# Refining an antibody Fv against an HMA domain-containing protein

The target was an HMA domain-containing protein from a Nitrospirota bacterium: MAEIIIQIEGMECGHCAKEVSEALSGINGARKIRISLEKAFARIVFDESVTGADQMIGALDAIGFKAVLSDS

The starting antibody Fv was: VH: QVQLVQSGAEVKKPGASVKVSCKASGYTSRNSVISWVRQAPGQGIEWMGWILPYNGNTNYAQKVQGRVTMTTDRSTSTAYMDLRSLRSDDTAVYYCARDRFSSYGGEWGLVGMYVWGQGTTVTVSS VL: DVVMTQSPLSLPVTLGQPASISCRSSQSLLASDGNNLLNWFQQRPGQSPRRLIYKASYRISGVPDRFSGSGSGTDFTLKISRVEAEDVGFYYCMQNLQLPLTFGGGTKVEIK

Predicted complex (target, then binder):
């Protein structure tokens, strides 16, 4: 199991956070997803043998949210 | 939820109007839109326009300009498409779809109708 | 308006064999960031369309890997490497470079 934080541009309301959460939850291997609307990030626990950051960023890109790995 | 929920089938006479509803949250987002498309029996898909629920702005396809009104009701999280002066060639399945604006190298455009309603059949018979 | 032309209109295919659908646009779909703004949708009988491919070649999460998109500029292809019974239905390309959003005329995939 691995964990990453991604910073998400354009996540400005509860509905946006819901869409982000749903898109990430649809990724095979994603386990726990925590959204901070206030801090504009998602924290994801996942199986790194199945998925990775590129798939997560891609899933958000497909619905119009730009995301990058967080340096924090 | 992932699927949008639309109102039920309608049968109308020429000259009447129809108002199709689409339950879709997200009305506080500046970039989230509801697009409407239609598909006549045995035909392809035609985009009719979008509404931006955040401020009520619309963009209508020229073919339906003047006959269509798209609105939202934030209190019920519902979008509406009202098509007037119905003709037999308006017979179609009408879909609402969630879309959003995003940036493509400094340009803004839609990302491509990523969540759809179940469809509402409208039959206009003379 | 950007005109989208699909071929073939009907594509009977033997189960387990590949299928290929062409989409041509009347102008380049290349955006200033280098992405081709072309989508592929599948519509199974009696269902709403669903998006399979965006930006010409990126598969939507959950779409089987037998579906692939390719092409650039004005010429695009959707391939199904081994057609399964559940792949029966209509396939549409759609450009999202500019309004109005425009679709190809559709391709009916059926098992022969």
């Amino acid at each position: 199991m691995a964990e990453i934080i991604i910073q998400i541009e354009g996540m400005e309301c509860g509905h946006c956070a819901k869409e982000v959460s749903e898109a990430l939850s649809g990724i095979n291997g994603a386990r726990k997803i925590r959204i901070s609307l206030e801090k504009a990030f998602a924290r994801i626990v996942f199986d790194e043998s199945v998925t990775g950051a590129d798939q997560m960023i891609g899933a958000l890109d497909a619905i119009g949210f730009k995301a990058v790995l967080s340096d924090s | 939820q992932v699927q949008l929920v639309q109102s039920g089938a309608e049968v109308k006479k020429p000259g009447a109007s129809v108002k199709v509803s689409c339950k879709a949250s997200g009305y506080t987002s500046r970039n989230s839109v509801i697009s409407w498309v239609r598909q006549a029996p045995g035909q392809g898909i035609e985009w009719m326009g979008w509404i931006l629920p955040y401020n009520g702005n619309t963009n209508y396809a020229q073919k339906v300009q003047g006959r269509v009104t798209m609105t939202t009701d934030r209190s019920t999280s519902t979008a509406y498409m009202d098509l007037r002066s119905l003709r037999s060639d308006d017979t179609a399945v009408y879909y609402c779809a969630r879309d959003r604006f995003s940036s493509y190298g400094g340009e803004w455009g839609l990302v491509g109708m990523y969540v759809w309603g179940q469809g509402t059949t409208v039959t206009v018979s003379s | 308006d950007v005109v989208m032309t699909q071929s073939p209109l009907s594509l009977p295919v033997t189960l387990g064999q590949p299928a290929s659908i062409s989409c041509r646009s009347s102008q380049s779909l290349l955006a200033s960031d280098g992405n081709n703004l072309l989508n592929w949708f599948q519509q199974r009988p009696g269902q709403s369309p669903r998006r399979l491919i965006y930006k010409a070649s990126y598969r939507i999460s959950g779409v089987p890997d037998r579906f692939s998109g390719s092409g650039s500029g004005t010429d695009f292809t959707l391939k199904i490497s081994r057609v399964e019974a559940e792949d029966v239905g209509f396939y549409y390309c759609m450009q999202n470079l500019q309004l109005p959003l425009t679709f190809g005329g559709g391709t009916k995939v059926e098992i022969k």

The starting site on the target combined helix residues, including His15, Glu19, Asp61, Ala62 and Ile63, with loop residues Glu12, Gly64, Phe65 and Lys66. Heavy-chain CDR-H3 lay across Glu19 and the stretch from Ile63 to Lys66, while light-chain residues gathered around Asp61 and Ala62.

All structures and outcomes here were predicted by a model, and none was measured. Numbering is sequential along each chain. Each step altered the parent sequence, meaning the best design up to that point.

1. Heavy-chain Ser102Tyr + Tyr114Asn made predicted binding far weaker and was discarded. In CDR-H3, Ser102 had hydrogen-bonded to the backbone of target Gly64, while Tyr114 had bonded to target Glu19 and rested against Ile63. The model could not place the variant reliably, so crowding at 102 and lost contacts at 114 remained only possible causes.

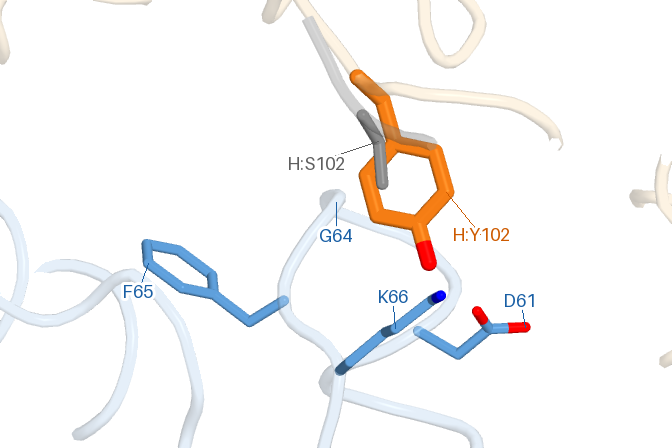
Heavy-chain Ser102Tyr is shown with the old side chain in gray, the new one in orange, and target Asp61, Gly64, Phe65 and Lys66 in blue. Here and below, any dashes link polar atoms that lie close in one sampled model; the text counts only contacts that most of the models share.

2. Heavy-chain Ser32Asn + light-chain Leu30Val left predicted binding about the same. Asn32 in CDR-H1 only grazed target His15 and Glu19, and neither residue at light-chain 30 made a lasting contact. Heavy-chain Arg98 gained a hydrogen bond to target His15 without evident benefit, and the parent sequence stood.

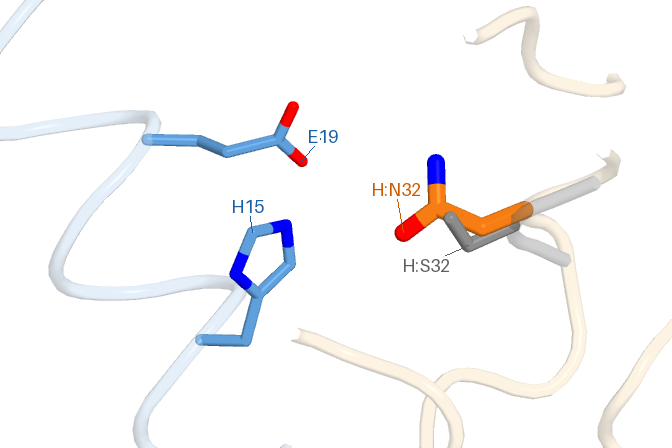
Heavy-chain Ser32Asn is shown beside target His15 and Glu19.

3. Heavy-chain Ser103Ile + light-chain Tyr54His performed on a par with the parent sequence in silico and was not kept. Residue 103 bonded to target Lys66 through its own backbone, which survived the swap. At framework position 54, histidine still met target Ala62 but lost tyrosine's hydrogen bonds to Gly58 and Asp61. Either those bonds mattered little, or new contacts between the heavy-chain N-terminus and target His15 and Glu22 compensated.

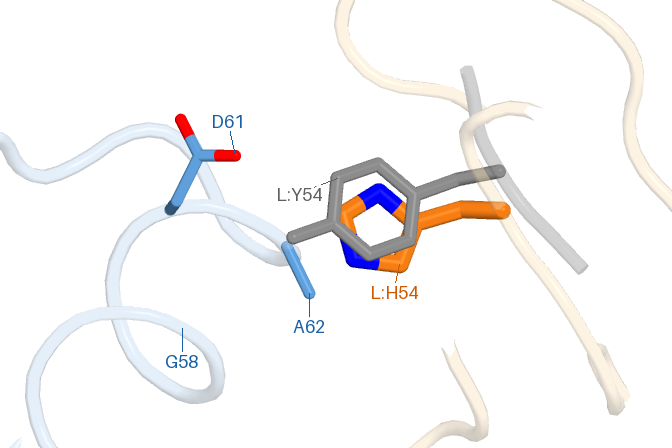
Light-chain Tyr54His is shown with target Gly58, Asp61 and Ala62.

4. Heavy-chain Ser102Arg + light-chain Ile60Leu outperformed the parent sequence in silico, and both changes were carried forward. Arginine stayed against target Gly64, trading serine's hydrogen bond there for one to the Asp61 backbone and a salt bridge to its carboxylate. Heavy-chain Ser103 lost its bond to target Lys66. Since light-chain 60 merely brushed target Ala62 before and after, the new charge pair was the likelier source of the gain.

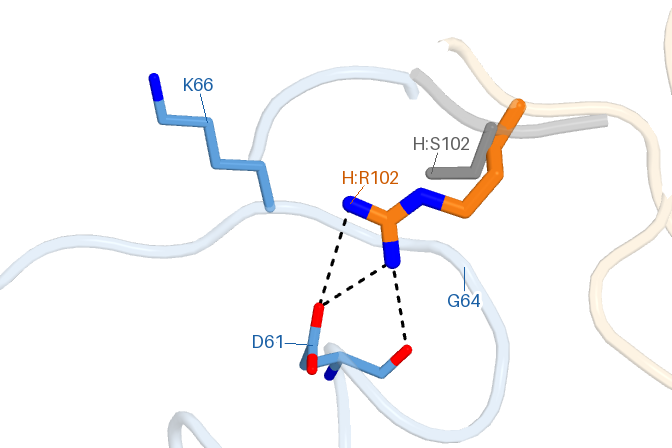
Heavy-chain Ser102Arg is shown among target Asp61, Gly64 and Lys66.

5. Heavy-chain Gly26Ala + Tyr114Phe + light-chain Tyr54Asp gave a far poorer predicted binder, which was dropped. No dependable complex emerged. Gly26 had hardly reached the target, but phenylalanine lacks the hydroxyl with which Tyr114 had bonded to target Glu19, and aspartate at 54 could have repelled target Asp61.

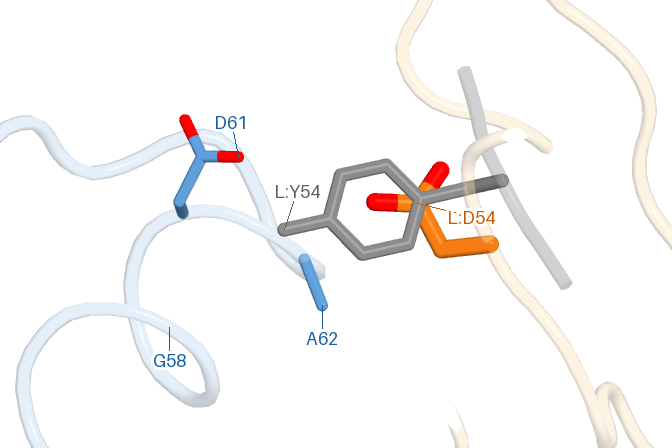
Light-chain Tyr54Asp is shown near target Gly58, Asp61 and Ala62.

6. With heavy-chain Arg98Asn + Arg102Leu, the Fv was far less likely to bind, by the model, and the parent sequence stayed. These CDR-H3 arginines had formed salt bridges with target Glu19 and Asp61, respectively. The variant's placement was uncertain, but removing two positive charges that faced acidic residues was a plausible cause.

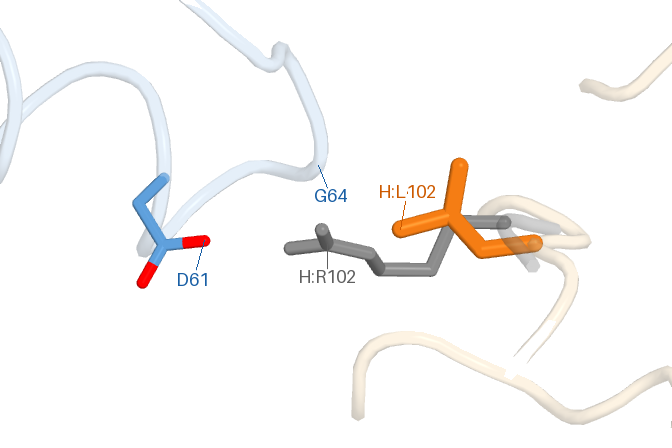
Heavy-chain Arg102Leu is shown with target Asp61 and Gly64.

7. Heavy-chain Asn57Ser + Phe101Arg + light-chain Tyr58Asn was predicted to boost binding, and all three changes entered the parent sequence. Neither heavy-chain position held a steady contact before or after, and Asn58 only skimmed target Asp61, so direct contacts did not explain the gain. Elsewhere, heavy-chain Thr28 settled against target Cys13 and heavy-chain Arg30 formed a salt bridge with target Glu12, suggesting a small shift in fit.

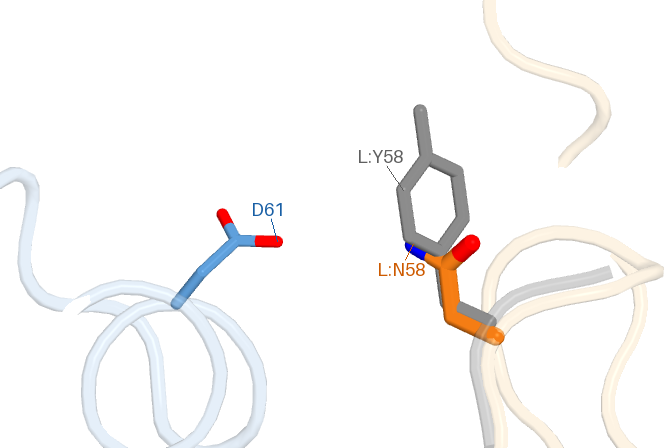
Light-chain Tyr58Asn is shown beside target Asp61.

8. Heavy-chain Arg98His + light-chain Leu60Met underperformed badly in silico and was rejected. Arg98 by now only grazed target His15 and Glu19, whereas histidine hydrogen-bonded to Glu19, and Met60 made fuller contact with target Ala62. However, heavy-chain Thr28, Arg100 and Tyr114 lost their packing against target Cys13, Gly64 and Glu19, respectively. The local gains apparently cost the wider fit.

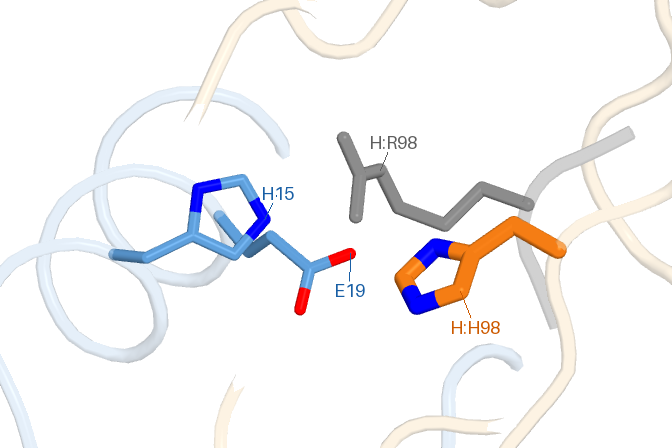
Heavy-chain Arg98His is shown with target His15 and Glu19.

9. After heavy-chain Arg100Leu + Tyr114Phe, predicted binding was much weaker, so neither change was kept. Arg100 in CDR-H3 had lain against target Gly64 and Phe65 and hydrogen-bonded to the Gly10 backbone, while Tyr114 had bonded to target Glu19. Neither new side chain can donate a hydrogen bond, a possible explanation, though there was no reliable structure to check.

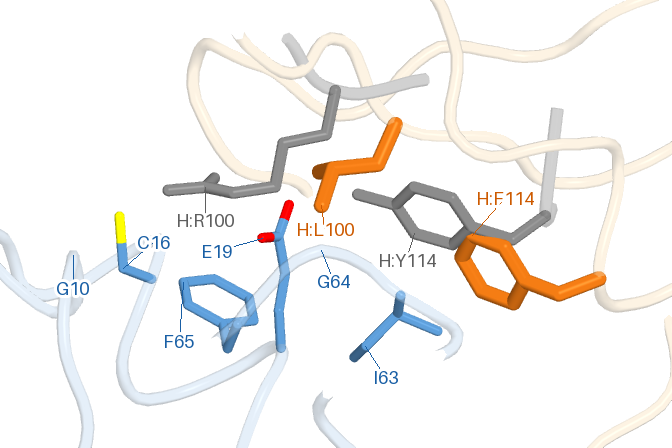
Heavy-chain Arg100Leu + Tyr114Phe is shown with target Gly10, Cys16, Glu19, Ile63, Gly64 and Phe65.

10. Heavy-chain Gly26Tyr + Arg102Tyr was predicted to diminish binding and was set aside. Tyr26 in CDR-H1 leaned on target His15 and Lys18, and nearby heavy-chain Thr28 moved from target Cys13 to His15. Tyr102 met target Gly64 and Lys66 but gave up both of arginine's links to Asp61. Added aromatic contact seemingly could not replace the charge pair.

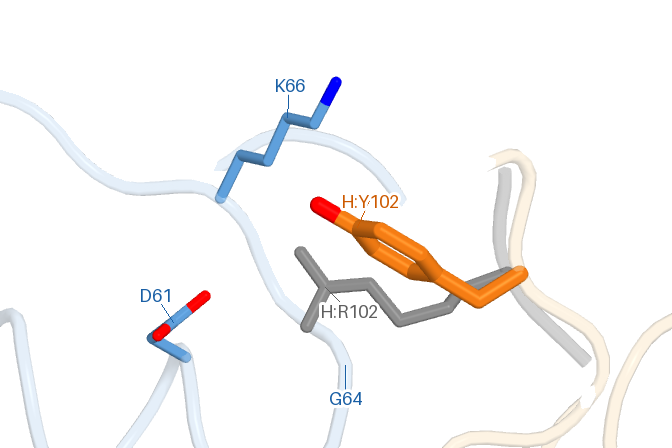
Heavy-chain Arg102Tyr is shown near target Asp61, Gly64 and Lys66.

11. Heavy-chain Tyr114Ser + light-chain Ser61Arg produced a much poorer predicted binder, leaving the parent sequence in place. The model found no convincing arrangement. Serine was probably too short to span target Glu19 and Ile63 as Tyr114 had, although arginine at 61 in CDR-L2, next to the hydrophobic target Ile27, may also have hurt.

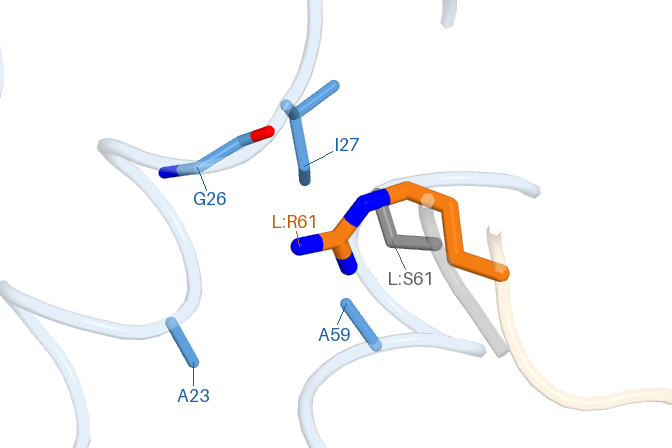
Light-chain Ser61Arg is shown with target Ala23, Gly26, Ile27 and Ala59.

12. Heavy-chain Arg98Ala + Tyr114Met greatly underperformed in silico and was not retained. Methionine preserved the contact with target Ile63, but neither new residue engaged Glu19, and heavy-chain Thr28 left target Cys13. This suggested that hydrophobic contact alone was insufficient here and that the glutamate needed a polar partner.

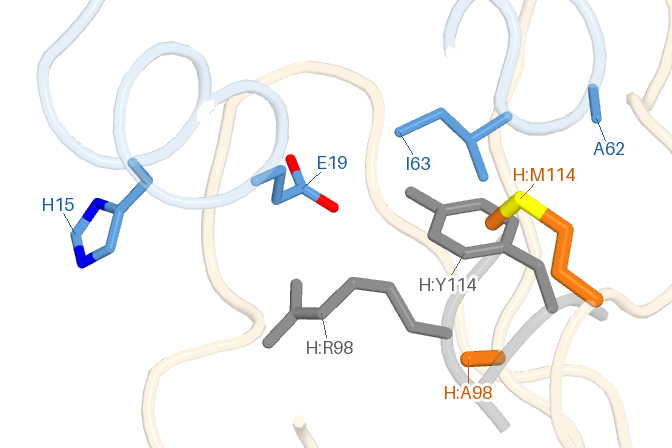
Heavy-chain Arg98Ala + Tyr114Met is shown with target His15, Glu19, Ala62 and Ile63.

13. Light-chain Tyr54Arg + Lys55Arg left the Fv far less likely to bind, by the model, and was discarded. Arg55 kept lysine's salt bridge to target Asp61, and Arg54 added another while retaining the bond to the Gly58 backbone. Heavy-chain Arg102 lost its packing against target Gly64, but the contacts did not clearly explain so large a drop. Three arginines near one aspartate may have crowded or repelled each other.

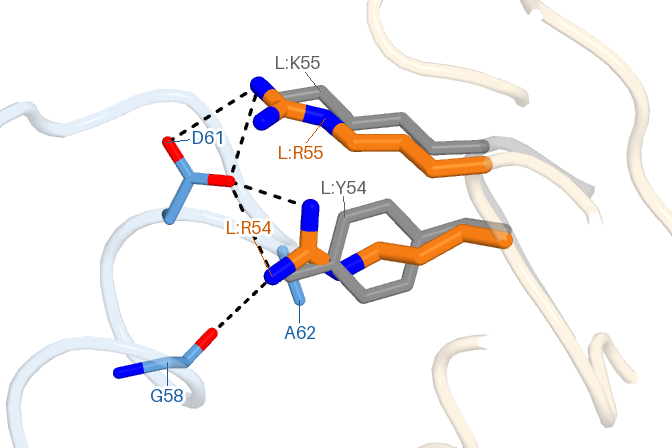
Light-chain Tyr54Arg + Lys55Arg is shown beside target Gly58, Asp61 and Ala62.

14. Heavy-chain Arg100Asn + light-chain Lys55Arg was predicted to diminish binding sharply, and the parent sequence stood. No trustworthy complex was obtained. Asparagine probably lacked arginine's reach across target Gly10, Gly64 and Phe65, but Lys55Arg, facing target Asp61 and shared with the previous step, could also have been responsible.

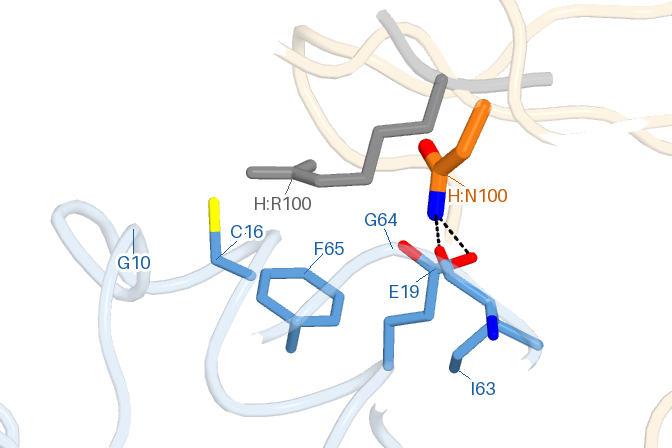
Heavy-chain Arg100Asn is shown with target Gly10, Cys16, Glu19, Ile63, Gly64 and Phe65.

15. Light-chain Tyr54Met + Ser61Tyr made predicted binding stronger, and both changes were adopted. Methionine gave up the hydrogen bonds to target Gly58 and Asp61 but still lay against Asp61 and Ala62. Where Ser61 had only brushed target Ile27, tyrosine covered Ile27 and Gln55 and hydrogen-bonded to the Asn28 backbone. Heavy-chain Arg100 also gained a bond to the backbone of target Ile63. The wider footprint plausibly helped, though neither change was tested alone.

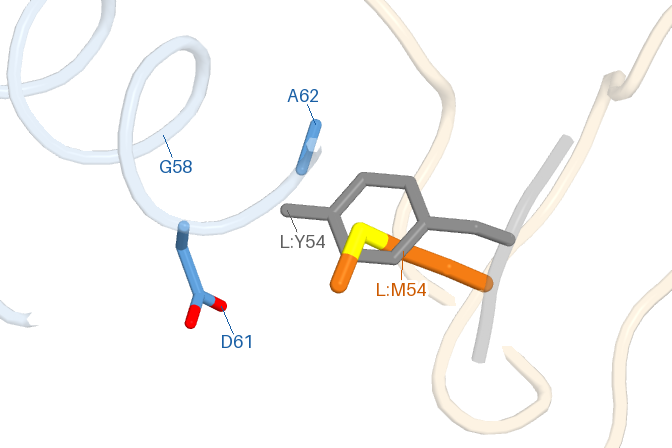
Light-chain Tyr54Met is shown with target Gly58, Asp61 and Ala62.

The best design combined steps 4, 7 and 15 and was a far better predicted binder than the start, with a confidently modelled interface: VH: QVQLVQSGAEVKKPGASVKVSCKASGYTSRNSVISWVRQAPGQGIEWMGWILPYNGSTNYAQKVQGRVTMTTDRSTSTAYMDLRSLRSDDTAVYYCARDRRRSYGGEWGLVGMYVWGQGTTVTVSS VL: DVVMTQSPLSLPVTLGQPASISCRSSQSLLASDGNNLLNWFQQRPGQSPRRLIMKASNRLYGVPDRFSGSGSGTDFTLKISRVEAEDVGFYYCMQNLQLPLTFGGGTKVEIK

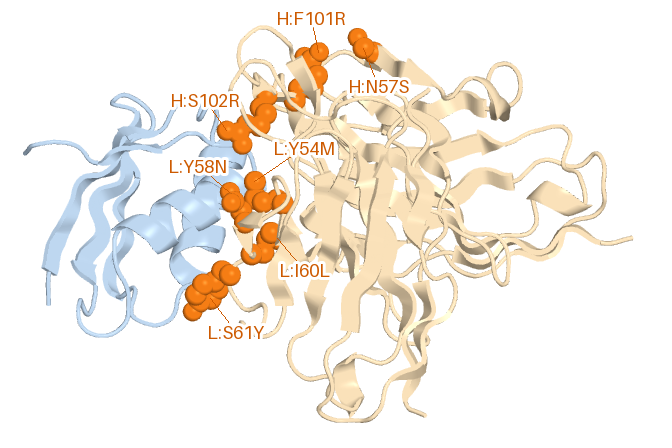
The final complex is shown with the target in pale blue, the Fv in pale orange, and side chains that differ from the start as orange spheres.

The predictions favored well-placed partners for the target's acidic residues. In the final complex, heavy-chain Arg102 and light-chain Lys55 paired with target Asp61, heavy-chain Arg100 and Tyr114 engaged target Glu19, and heavy-chain Ser29 and Arg30 hydrogen-bonded to target Glu12. Heavy-chain Arg100, Val111 and Tyr114 also covered target Ile63 to Phe65, and light-chain Arg51 bonded to the backbone of target Ala62. Light-chain 54 appeared to need an uncharged packing side chain more than hydrogen bonds, while light-chain 61 suited a tyrosine reaching target Ile27, Asn28 and Gln55.

The predictions disfavored every variant that replaced heavy-chain Tyr114, Arg100 or Arg98, despite the last one's faint contacts in later steps. They also argued against leucine or tyrosine at heavy-chain 102, either charge at light-chain 54, and arginine at light-chain 55. Because changes always came in groups, each of these preferences remains an inference.